An acidic protein surface poses a chemical problem: its carboxylates are well solvated, and a binder must replace any water it displaces with suitable partners. The site considered here, on an archease domain-containing protein from Actinomycetota, combined aspartates and glutamates with an exposed phenylalanine.

Target sequence: MPFQVLSHTADTGIEATSDTLPGLLAALATGMFEFMEPVPPGTPGEPVTVEVESASLEDLVVDLLSELLFVSESEDAMLTRFEVELPSPTNARVTATAVPIDRSGMVGAPIKAVTYHDLTIEERDGGWYGRVYFDV

The starting minibinder, 93 residues long: LFYYFLYYFRNNPNVTAEIRAQVEEADRKYDERYELVEAADDEEERRRYYRELARAIREDTIAARESENPAFYREYYKARRNYIRYYYYYYLQ

This is the structural model for those sequences.
Amino acid sequence: MPFQVLSHTADTGIEATSDTLPGLLAALATGMFEFMEPVPPGTPGEPVTVEVESASLEDLVVDLLSELLFVSESEDAMLTRFEVELPSPTNARVTATAVPIDRSGMVGAPIKAVTYHDLTIEERDGGWYGRVYFDV
Amino acid sequence: LFYYFLYYFRNNPNVTAEIRAQVEEADRKYDERYELVEAADDEEERRRYYRELARAIREDTIAARESENPAFYREYYKARRNYIRYYYYYYLQ
Repeated sequence: MPFQVLSHTADTGIEATSDTLPGLLAALATGMFEFMEPVPPGTPGEPVTVEVESASLEDLVVDLLSELLFVSESEDAMLTRFEVELPSPTNARVTATAVPIDRSGMVGAPIKAVTYHDLTIEERDGGWYGRVYFDV
Repeated sequence: LFYYFLYYFRNNPNVTAEIRAQVEEADRKYDERYELVEAADDEEERRRYYRELARAIREDTIAARESENPAFYREYYKARRNYIRYYYYYYLQ
């Protein structure tokens, strides 16, 4: 529930809020994958871990989401149940569950790119807000 | 732009001969797999070869975290990922 799909005319994306920055990143990742194909809660899968280091927080968001898409493609799986560790605003370690999928029957569109278009990551009201658009 | 970054890493004069040889071997390995993606007869076969290439890059990325040059290979493998995804989704689709 900490995210919303942004889809109006030509733009597709996710916005989310969280009390913490790691929680925001987890919500954005969750929303990105649920946009493509929701996975029932608790569906078993294999653990995967990614580590990302970037030049800025905005770069970190794009790099992390892009790396997660790459992991999903390499494992032919949807990723779910994200746990984010942020040693700094530019360094993330993320653990998720990779749930195998059969893409031949999939109805959602693949995400071609995570974009910088109108990218927003900011502190609001003692928490965090994020908005990311995708090329689909 | 992404193609320029791969060329830059492969021909970087500030890396050791050992790093250069490792990059050249990795490039050759990925080029061979890339050719399979490019030459595939249908989308199911192309997607299978793409997944195999993506998995090879990811496995090498993980292994490089324990190398003597983890910062260099972090940027190298980020460039490889960006390049192959861009080409797959924007040129081969």

All structures and binding effects described here were computed, and however plausible, none was measured. Binder helices 3 and 4 lay across target F70, with basic side chains reaching the surrounding acids. Each round mutated the parent sequence, meaning the best binder so far, and was judged against it.

## Round 1

Per the model, I57E/Y89V greatly impaired recognition of the target. Binder E57 still touched target F70, but put a carboxylate where isoleucine had offered hydrocarbon. V89 kept its contact with target K112 but could not hydrogen-bond to target E73, which binder Y50 also released. Either mutation could have been responsible.

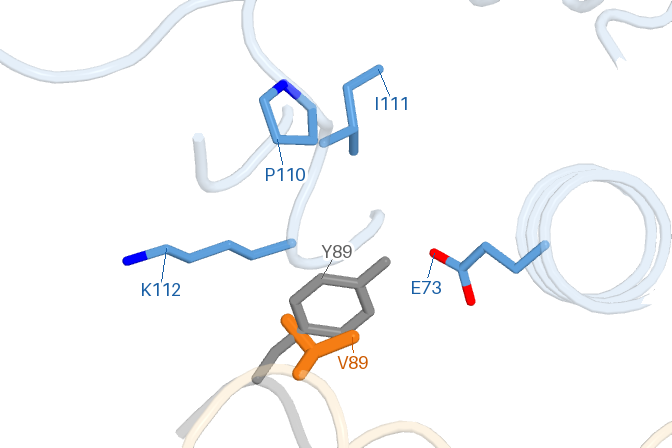
Y89V near target E73, P110 and K112, with the old side chain gray, the new one orange and target residues blue. Only one of the repeated predictions is pictured each time, with dashes for its possible hydrogen bonds; the discussion ignores those that don't recur across predictions.

## Round 2

E32R/Y91V was predicted to bind more potently, and became the parent sequence. Neither position, in helices 2 and 4 respectively, steadily touched the target before or after, although binder K78 gained a hydrogen bond to the backbone of target E53. A more positive charge may have suited the acidic surface, but the contacts did not establish a cause.

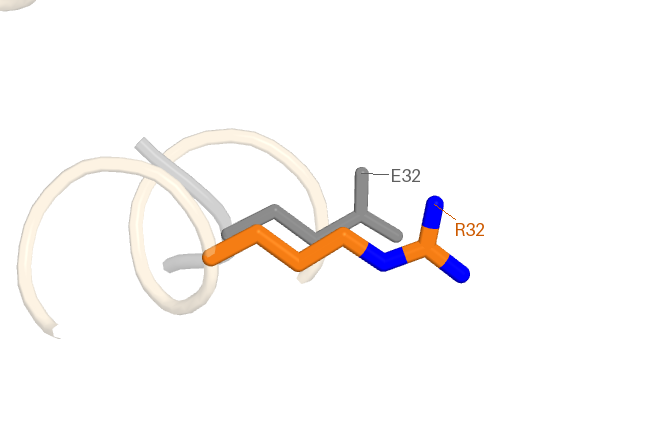
E32R, with no target residue close enough to be drawn.

## Round 3

The computed affinity of R47Q/Y50R/R65N/I84W came out behind that of the parent sequence. In helix 3, Q47 removed a like-charge encounter with target R103, but R50 lost the hydrogen bond to target E73 and N65 lost touch with target E51. The larger W84 reached target E73 as well as F70, apparently without compensating.

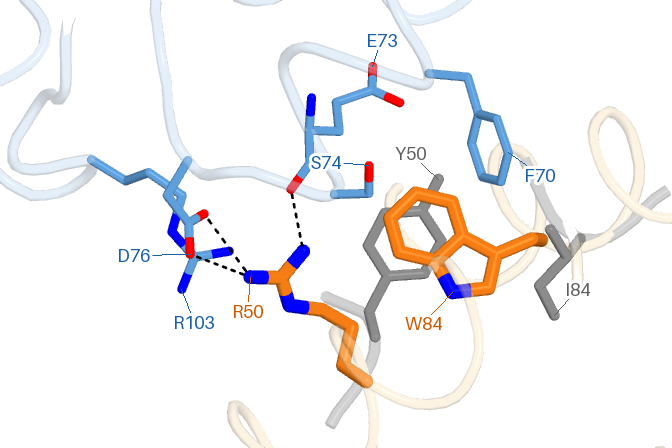
I84W and Y50R near target F70, E73 and R103.

## Round 4

According to the structural model, R74K/R81Y sharply decreased binding. In helix 4, R81 had formed salt bridges with target D63 and E67 while lying against S66 and F70; tyrosine kept only the F70 contact. K74, though still positive, lost the salt bridge to target E53. Arginine's reach and broad charged head probably mattered here.

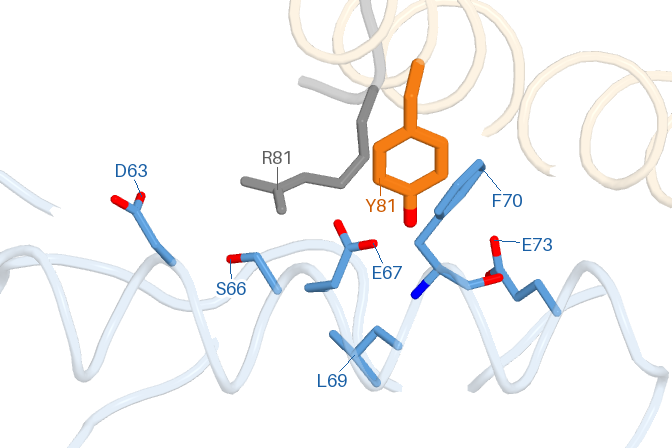
R81Y near target D63, S66, E67 and F70.

## Round 5

For I84P/Y90M, the predicted interface was far poorer, and no reliable binding mode emerged. Binder I84 had rested on target F70, and Y90 had hydrogen-bonded to target D135. Proline tends to disrupt helices, while methionine lacks the hydroxyl for that bond.

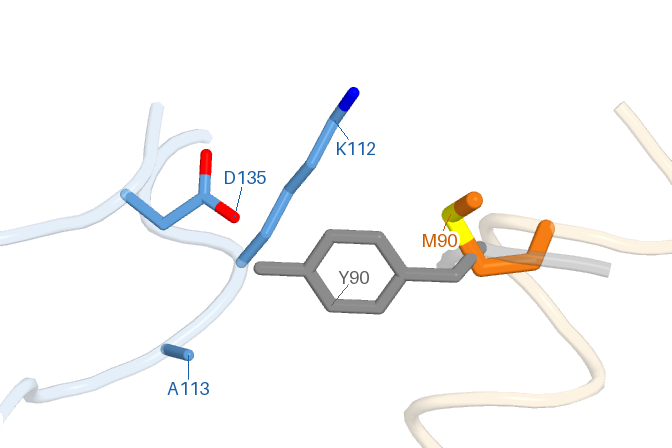
Y90M near target K112, A113 and D135.

## Round 6

Once Y50Q/A54R/I84Q/Y89K was introduced, the modelled interaction weakened greatly and the binder could not be placed with confidence. Both tyrosines that had bonded to target E73 were gone. Arginine may also have crowded the space that binder A54 had occupied against target F70 and S74, and Q84 made another F70 partner polar.

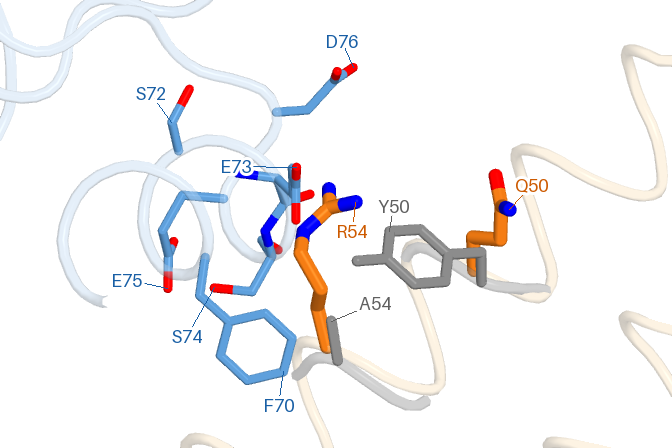
A54R and Y50Q near target F70, E73 and S74, with the variant overlaid on the earlier pose.

## Round 7

In the model, R51Y/R81H/R85E/Y89N severely impaired recognition, leaving no dependable complex. The three binder arginines had paired with target D76, D63/E67 and E73, respectively. R85 had also hydrogen-bonded to the backbone of target I111 and K112; glutamate could not donate such bonds and would be expected to repel target E73.

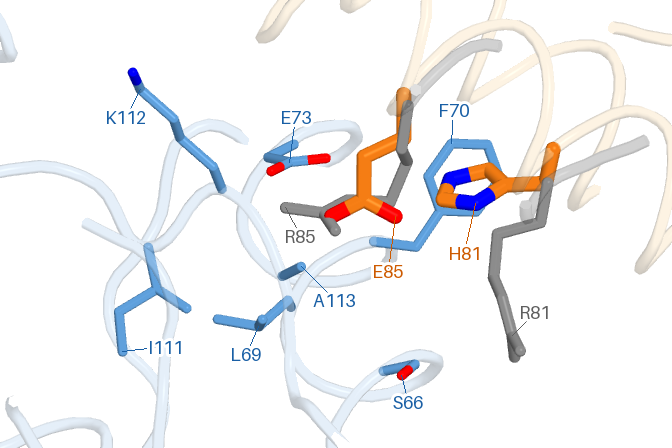
R85E and R81H near target F70, E73, I111 and K112, with the variant superimposed on the earlier pose.

## Round 8

A54S/E75K/I84M/R85Y was predicted to bind far less potently, and its orientation was uncertain. Binder E75 had only grazed target E53, whereas A54, I84 and R85 had all touched target F70. Losing the R85 salt bridge to target E73 plausibly outweighed any benefit from K75, though no mutation was isolated.

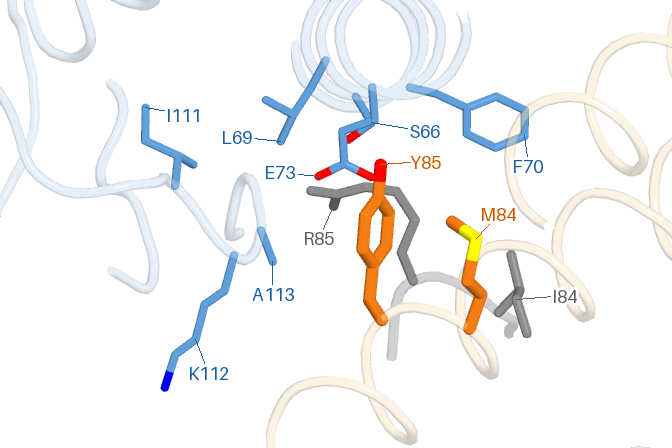
R85Y and I84M near target L69, F70, E73 and K112.

## Round 9

The predicted affinity of R74I/K78R fell well behind. Nonpolar I74 gave up the salt bridge to target E53. Binder R78 retained the hydrogen bond to that residue's backbone but lost lysine's pairing with target D63. Conserving a charge had not conserved its partner.

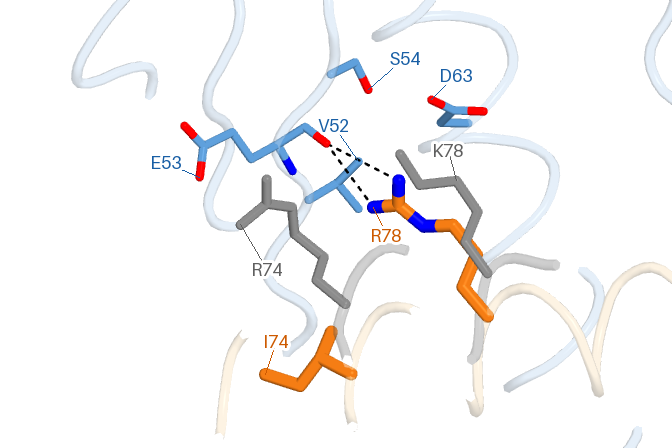
K78R and R74I near target E53 and D63.

## Round 10

The structural model indicated that Y89E/Y90F greatly decreased binding, with no trustworthy arrangement of the two chains. Binder E89 replaced a hydrogen-bond donor with a like charge near target E73. F90 kept an aromatic ring but lacked the hydroxyl that had engaged target D135.

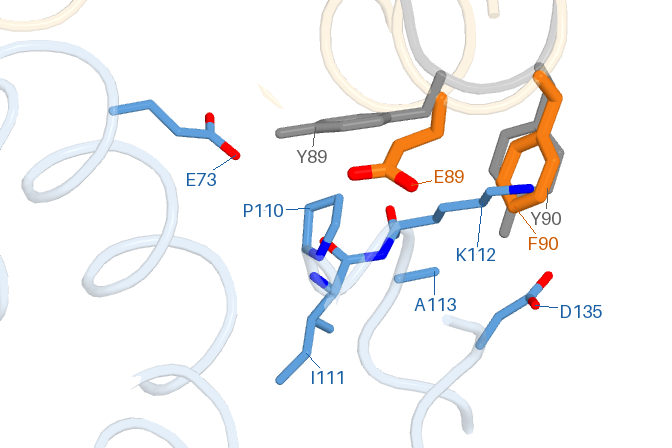
Y89E and Y90F near target E73, K112 and D135, with the variant overlaid on the earlier pose.

## Round 11

With D31Q/T61K/I84V/Y89H, the computed interface improved, and this variant became the parent sequence. In helix 3, K61 formed a salt bridge with target E67, where threonine had made no steady contact. Binder H89 preserved the hydrogen bond to target E73 and the contact with K112, and Y90 now also touched target A113. V84 only brushed target F70, while Q31 removed a negative charge away from the interface. The new salt bridge was a plausible contributor, but the four effects could not be separated.

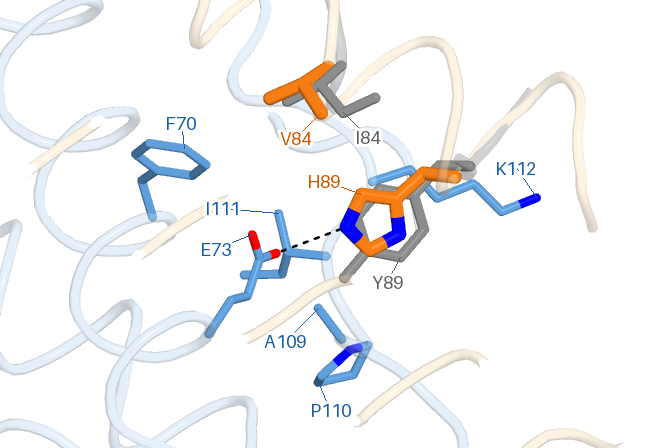
Y89H and I84V near target F70, E73 and K112.

## Round 12

After Y50R/H89W was introduced, the predicted interaction weakened markedly. Binder W89 lay against target P110 and K112, but neither new residue hydrogen-bonded to target E73 as its predecessor had. R50 instead approached the like-charged target R103. Added bulk seemed a poor substitute for well-placed polar groups.

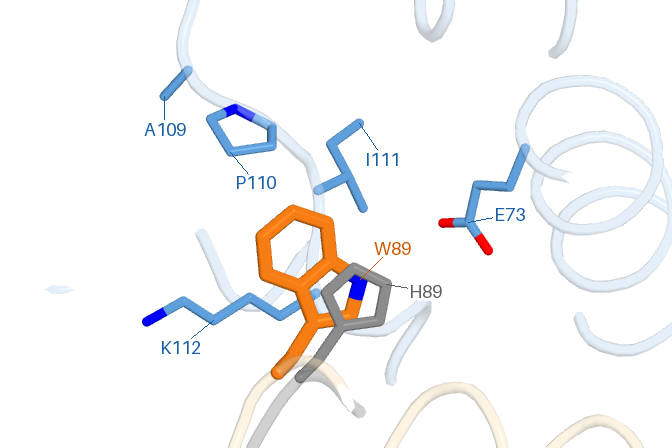
H89W near target E73, P110 and K112.

## Round 13

Per the model, Y50E/A54L/R55K/R65K strongly impaired recognition, and no convincing placement remained. Binder E50 would bring negative charge toward target E73, and L54 might crowd target F70 and S74. The lysines kept the charge of arginines that had paired with target E75 and E51, but had less reach.

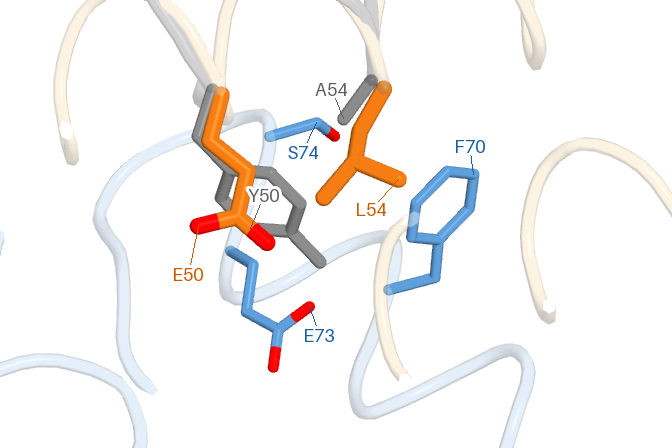
A54L and Y50E near target F70, E73 and S74, with the variant superimposed on the earlier pose.

## Round 14

I57H/Y90E was expected to bind much less potently. Binder H57, more polar than isoleucine, still touched target F70. E90 gained a salt bridge with target K112 but surrendered tyrosine's contacts with A113 and D135, and binder Y50 lost its hold on target E73. One new ion pair apparently did not offset these losses.

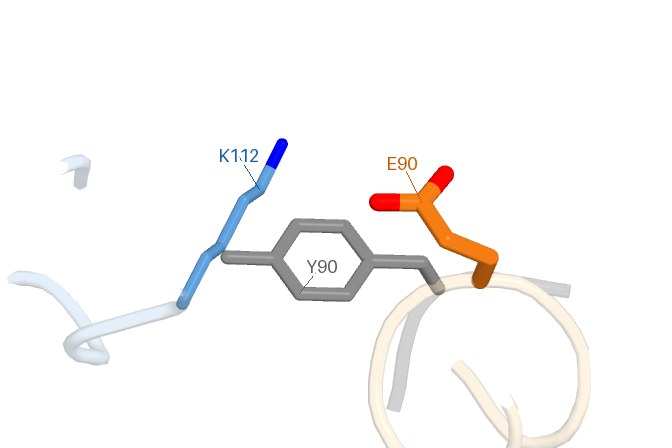
Y90E beside target K112, with the old binder overlaid on the new pose.

## Round 15

The modelled affinity of Y50S/R55I came out far behind, and the binding geometry was uncertain. Serine retained a hydroxyl but was probably too short to reach target E73. Isoleucine could not reproduce the salt bridge from binder R55 to target E75.

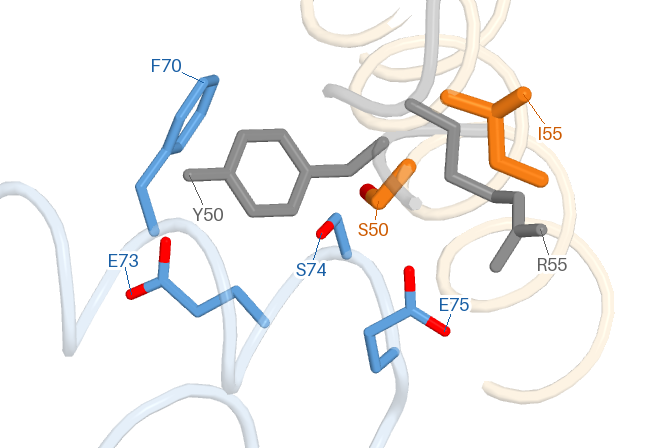
Y50S and R55I near target E73, S74 and E75, with the variant overlaid on the earlier pose.

## Round 16

According to the model, A54E/R65Q greatly decreased binding and left no credible complex. Binder E54 would force a larger, charged group against target F70 and S74, near several acids. Neutral Q65 could not maintain the salt bridge to target E51.

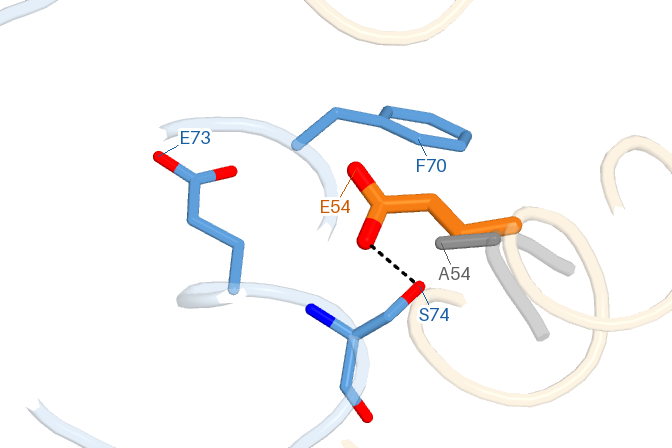
A54E near target F70, E73 and S74.

## What the predictions favored

The best design came from round 11. It carried D31Q/E32R/T61K/I84V/Y89H/Y91V, had a confidently modelled interface, and was predicted to bind better than the starting design.

Final sequence: LFYYFLYYFRNNPNVTAEIRAQVEEADRKYQRRYELVEAADDEEERRRYYRELARAIREDKIAARESENPAFYREYYKARRNYVRYYYHYVLQ

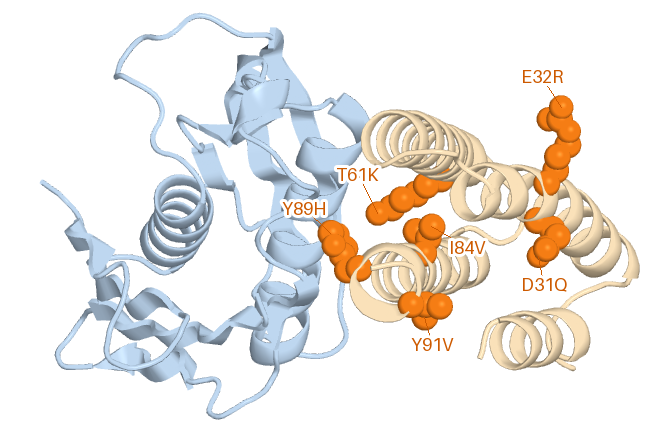
The final complex, with the target pale blue, the binder pale orange and side chains that differ from the start shown as orange spheres.

Because mutations always came in groups, preferences at single positions remained inferences. The predictions favored a small nonpolar patch over target F70, made of binder A54 and I57, with isoleucine or valine at 84. Around it they favored basic binder residues matched to target acids: R51 to D76, R55 and R58 to E75, K61 to E67, R65 to E51, R74 to E53, K78 to D63, R81 to D63 and E67, and R85 to E73 and the nearby backbone.

They also favored ring-borne hydrogen-bond donors, with binder Y50 and either tyrosine or histidine at 89 serving target E73, and binder Y90 serving target D135. The changes to avoid were those that recurred in weaker predicted binders or plausibly harmed them: acids facing target F70 or E73, anything larger than alanine at 54, proline within helix 4, and loss of those donors or salt bridges. Even exchanges between lysine and arginine could not be assumed harmless.